# Minibinder variants against a Clostridia GDSL family lipase

A tyrosine stands beside a tryptophan on a helix of this GDSL family lipase from a Clostridia bacterium, marking a site where aromatic rings mix with polar loops. A 63-residue minibinder meets the site with two helices and a C-terminal tail. All structures and effects on binding described here are computed, not measured.

Target sequence: MLIVCLGDSITYGYPYGPTSSWVHLAQAAFTGELVNKGQNGDTTGDMLARFDEDVIALAPTDVVVLGGTNDAWYQTPPATVQKNIAAMFALARRHRIRFHLGLPIPINKHAVNDPDLPGTLAAEPYLDSYRAWMQSYAREQNINIIDFYTPMRGKDGAGNPAYFVDACHPNRQGYEIMATTMIGYLQTANLA

Starting binder: MLNEEQEESLRELFATFASAFALFAKHGGSEEDVAQVARAKEKALRHFERRVENGLPGVFLTV

Mutated positions always belong to the binder. Each mutant is compared with the parent sequence, meaning the best design so far, which is initially the starting binder.

## 1. Positions 16, 37 and 39

This mutant combines T to L at position 16 in helix 1 with V to T at position 37 and R to S at position 39 in helix 2. Binder T16 has no lasting contact, while V37 and R39 graze target N40 and Q39, respectively. In silico it is level with the parent sequence, which is kept.

Binder T37 still grazes target N40, and the new leucine and serine have no steady partners. Binder K43 trades its salt bridge with target D46 for a hydrogen bond to the target N40 backbone, and binder F24 leaves target P15. The mutated positions seem peripheral, though opposing effects could cancel.

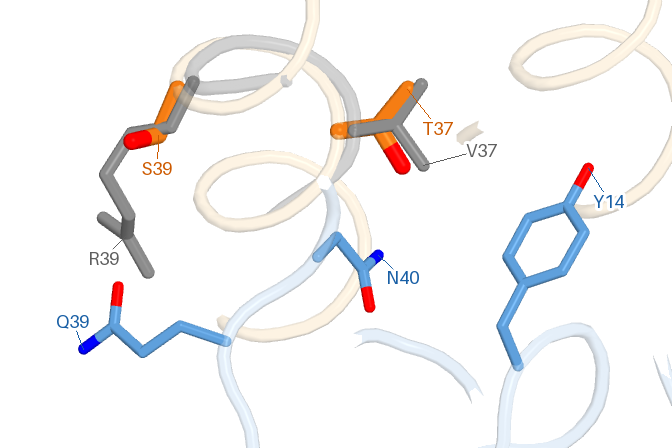
V to T at position 37 and R to S at position 39 near target Y14, Q39 and N40, with old side chains gray, new ones orange and target residues blue. Throughout, dashed lines are the polar contacts of just the one model drawn; the text counts only contacts that most of the models share.

## 2. Position 44

A to W at position 44 replaces a helix 2 alanine that just reaches target Y74. The mutant underperforms in silico and is dropped. No reliable pose emerges, perhaps because the indole needs more room than is available.

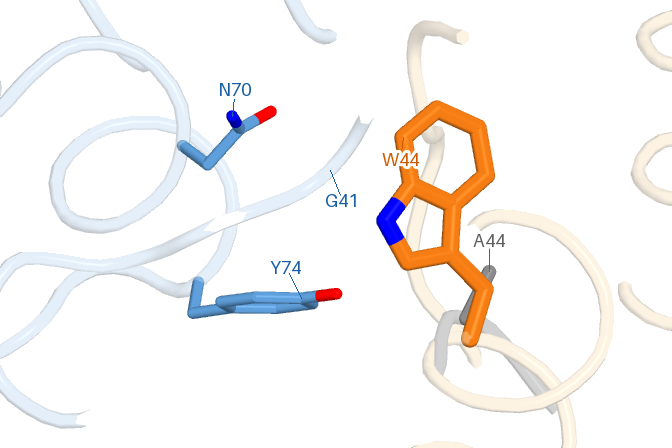
A to W at position 44, with target G41, N70 and Y74.

## 3. Position 36

Q to R at position 36 changes a helix 2 glutamine that lies against target Y12, Q39 and N40 and hydrogen-bonds to the target backbone at G38 and N40. In silico, arginine underperforms, and the binder's placement becomes uncertain. A longer, charged side chain probably cannot reproduce the neutral amide's fit.

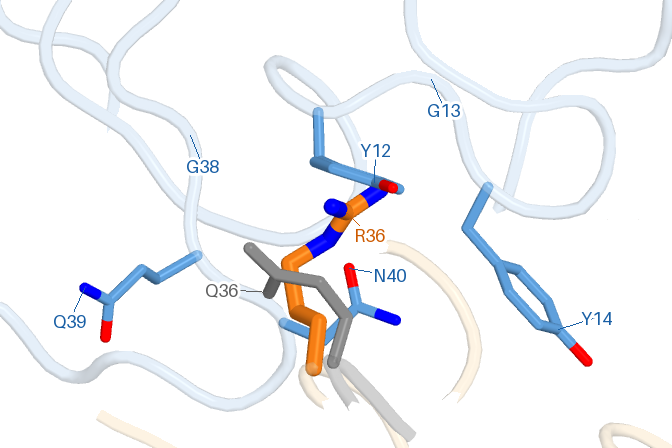
Q to R at position 36, overlaid on the parent pose, with target Y12, G38, Q39 and N40.

## 4. Position 44

A to L at position 44 puts an aliphatic side chain where alanine skims target Y74. This mutant underperforms the parent sequence in silico and has no dependable pose. Together with the tryptophan result, that suggests space here is tight.

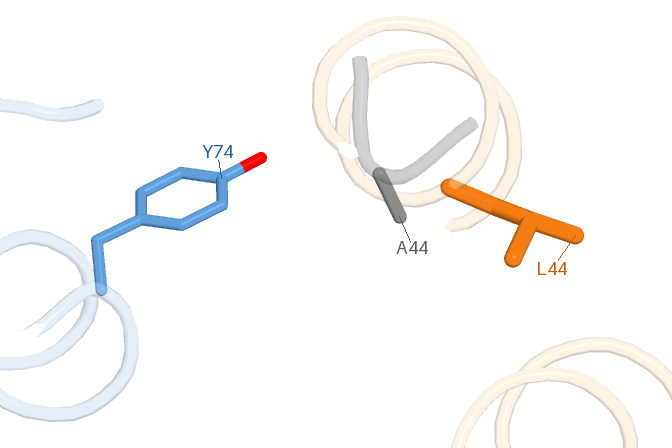
A to L at position 44, overlaid on the parent pose beside target Y74.

## 5. Position 30

S to W at position 30 alters the loop between the helices, where serine brushes target Y12. The result underperforms in silico. With no trustworthy pose, the cause is unclear, though tryptophan may crowd the target or disturb the turn.

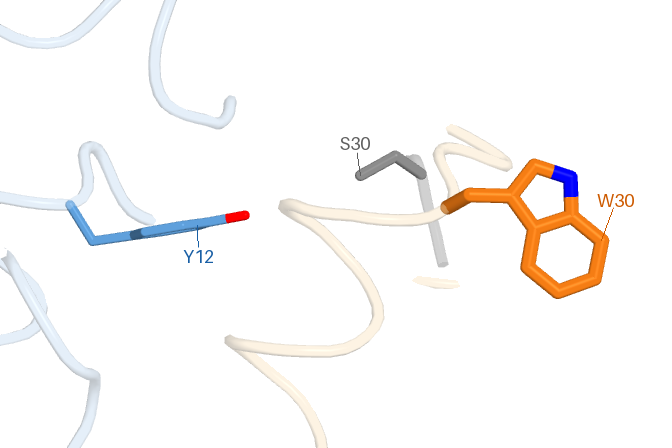
S to W at position 30, overlaid on the parent pose beside target Y12.

## 6. Position 40

A to T at position 40 enlarges a helix 2 residue resting on target N40. Threonine underperforms alanine in silico, leaving the complex poorly defined. Its branched side chain may fit badly in this close contact, and it is also less favorable in helices.

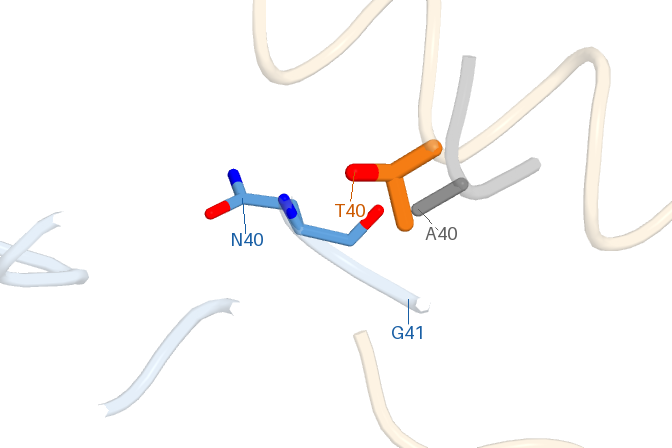
A to T at position 40, with target N40 and G41.

## 7. Position 32

E to V at position 32 replaces a glutamate, early in helix 2, that leans on target Y12. In silico the mutant underperforms, and it cannot be placed reliably. Valine may be too short to reach the ring, or may destabilize the start of the helix.

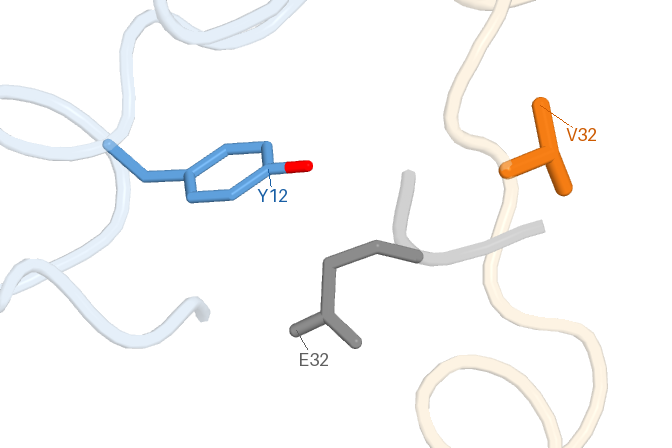
E to V at position 32, overlaid on the parent pose beside target Y12.

## 8. Positions 32, 43 and 60

Here E to F at position 32 accompanies K to L at position 43 and F to V at position 60. On helix 2, E32 touches target Y12 and K43 forms salt bridges with target D42 and D46, while the tail's F60 meets target D116. The combination underperforms in silico and yields no convincing pose. Losing the charge pairing is a plausible cause, but no mutation can be singled out.

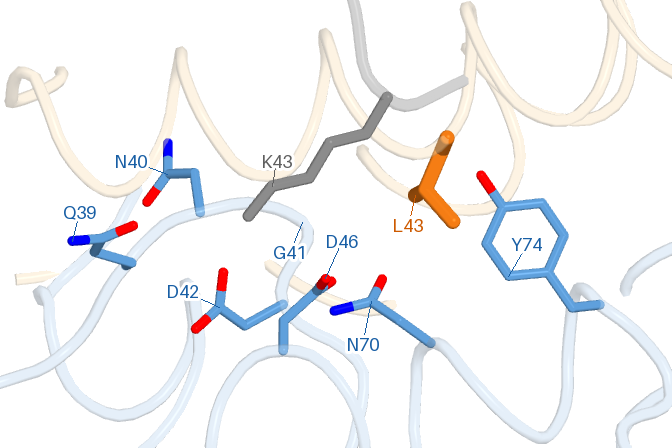
K to L at position 43, overlaid on the parent pose, with target N40, D42 and D46.

## 9. Position 61

L to N at position 61 swaps out a tail leucine nestled against target Y74. Asparagine underperforms in silico. The pose is unresolved, but a small polar amide is probably a poorer partner for the aromatic ring.

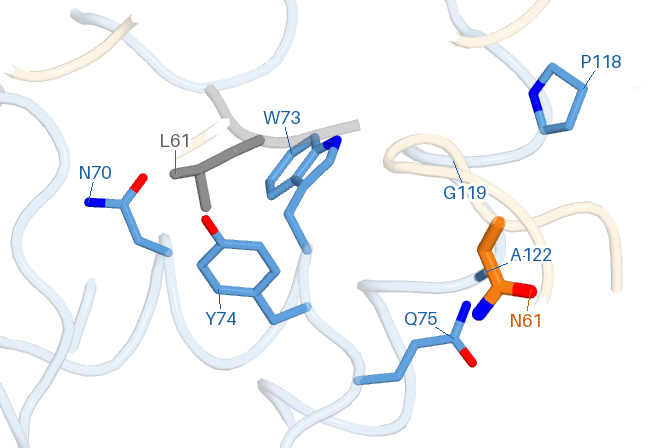
L to N at position 61, overlaid on the parent pose, with target N70, W73 and Y74.

## 10. Position 47

H to D at position 47 changes a helix 2 residue that also contacts target Y74. The mutant roughly matches the parent sequence in silico and is not adopted. Its pose is uncertain, so contacts cannot explain the apparent tolerance.

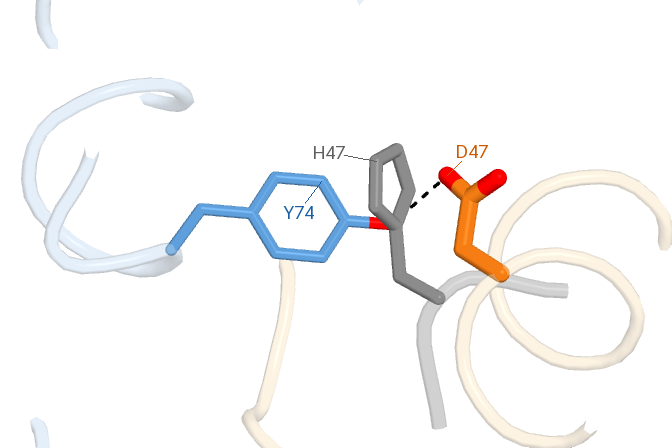
H to D at position 47, beside target Y74.

## 11. Position 62

T to V at position 62 removes the hydroxyl from a tail threonine that hydrogen-bonds to target N70 and sits against target W73 and C168. The two perform about equally in silico, so threonine stays. Valine keeps the packing without the hydrogen bond, suggesting that bond is dispensable.

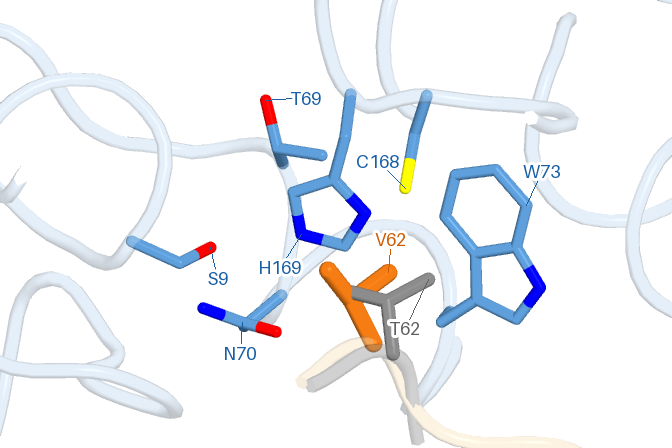
T to V at position 62, with target N70, W73 and C168.

## 12. Position 36

Q to H at position 36 substitutes a ring for the glutamine that touches target Y12 and bonds to the backbone of target G38 and N40. Histidine underperforms in silico, with no settled pose. Since arginine also falls short, glutamine's particular reach and hydrogen-bond geometry seem to matter.

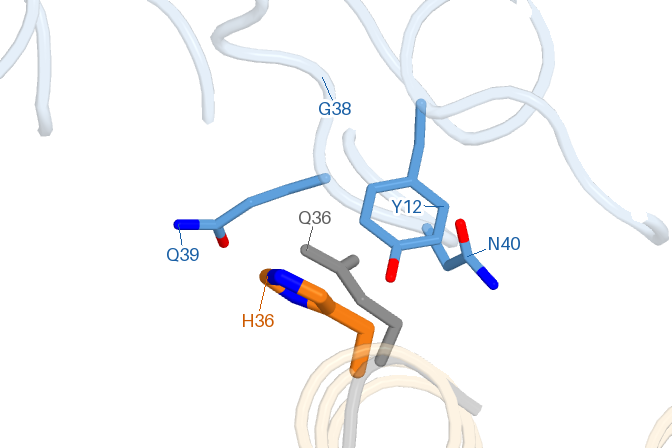
Q to H at position 36, overlaid on the parent pose, with target Y12, G38, Q39 and N40.

## 13. Position 62

T to P at position 62 constrains the tail where threonine meets target N70, W73 and C168. In silico this is about a tie, and the parent sequence stands. Proline retains the packing against target W73 and C168, and the binder F60 backbone gains a hydrogen bond to target D116. Again the hydroxyl appears unnecessary.

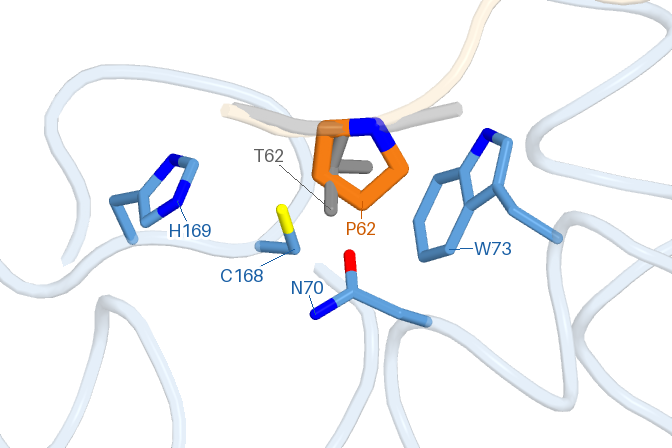
T to P at position 62, with target N70, W73, C168 and H169.

## 14. Position 61

L to Y at position 61 introduces an aromatic ring where leucine contacts target Y74. This mutant outperforms by a wide margin in silico and becomes the parent sequence.

Binder Y61 still lies against target Y74. Along the tail, F60 now reaches target P118 and G119, and V63 meets target N40, while on helix 2 Q36 loses target Q39. The broad ring probably complements the target's tyrosine better and helps seat the whole tail, which fits the order of tyrosine over leucine over asparagine.

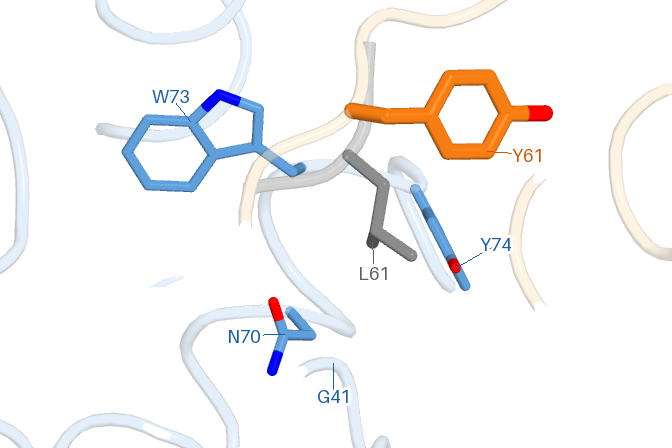
L to Y at position 61, with target G41, N70, W73 and Y74.

## 15. Positions 12, 58 and 60

E to R at position 12 in helix 1 joins two tail mutations, G to M at position 58 and F to G at position 60. Beforehand, binder E12 grazes target P115, binder G58 has no steady partner, and binder F60 covers target P118 and G119. The mutant outperforms the parent sequence in silico, and all three mutations carry forward.

Binder R12 now rests on target P118, while binder M58 stays free and G60 makes only glancing contacts. Binder F24 gains target Y16, and binder V63 loses target N40. Arginine may take over some of phenylalanine's packing while glycine lets the tail relax, but their contributions cannot be separated.

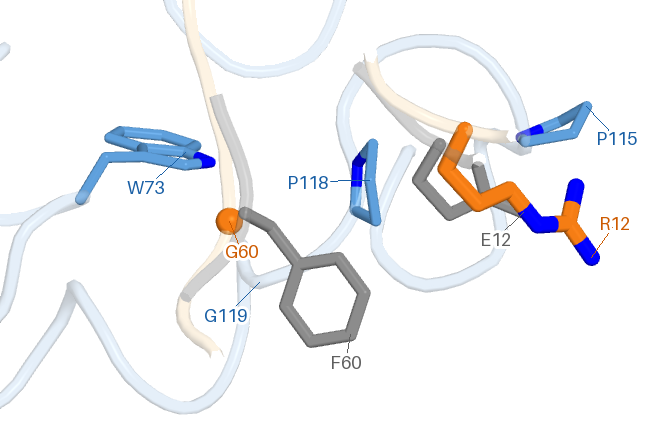
F to G at position 60 and E to R at position 12, with target W73, P115, P118 and G119.

## 16. Positions 12, 24 and 62

The mutations are R to D at position 12, F to V at position 24 and T to I at position 62. On helix 1, R12 touches target P118 and F24 spans target Y12, Y14, P15 and Y16. The tail's T62 bonds to target N70 and contacts target W73, L117 and C168. In silico the combination outperforms the parent sequence and replaces it.

Binder I62 fits against target T69, N70, W73 and C168, binder V24 keeps only target Y14, and binder D12 has no lasting contact. Binder K43 gains a hydrogen bond to the target N40 backbone, and binder V63 returns to that same residue. Isoleucine may fill its space better than the smaller valine or proline, although it is never tested alone. The result also argues against needing a positive charge at position 12.

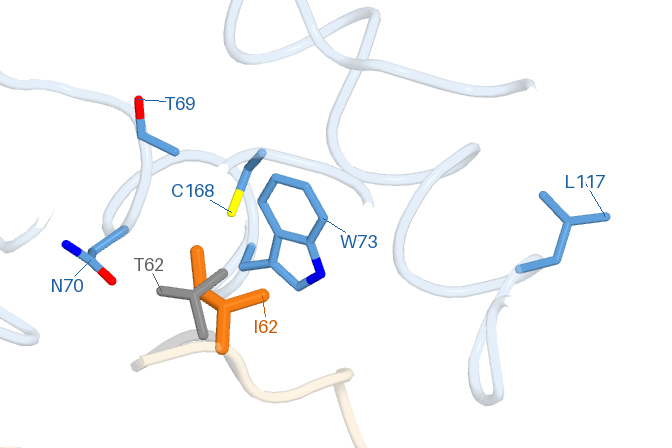
T to I at position 62, with target T69, N70, W73, L117 and C168.

## What the predictions favor

Mutant 16 is the best design overall, far outperforming the starting binder in silico with a confidently predicted interface. It differs from the start by carrying D12, V24, M58, G60, Y61 and I62.

Final binder: MLNEEQEESLRDLFATFASAFALVAKHGGSEEDVAQVARAKEKALRHFERRVENGLPMVGYIV

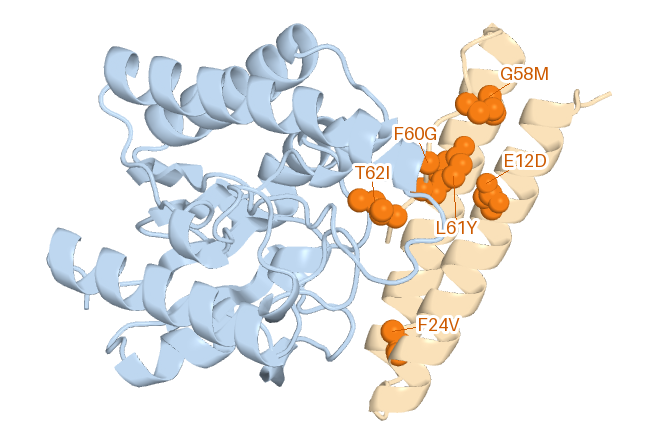
The final complex, with the target pale blue, the binder pale orange and side chains that differ from the start as orange spheres.

In the tail, the predictions favor tyrosine at position 61 against target Y74, the only gain traced to a single mutation. Position 62 accepts nonpolar side chains against target W73 and C168 and appears not to need a hydroxyl.

On helix 2, they favor glutamine at position 36 for the target N40 backbone, glutamate at 32 against target Y12, and small alanines at 40 and 44. The final model also pairs binder D33 with target Y12 and binder K43 with target D42, though neither is varied alone. Helix 1 covers target Y14, P15 and Y16 with its own A20, L23, V24 and H27.

The predictions argue against added bulk at positions 40 and 44, tryptophan at 30, valine at 32, arginine or histidine at 36, and a small polar residue such as asparagine at 61.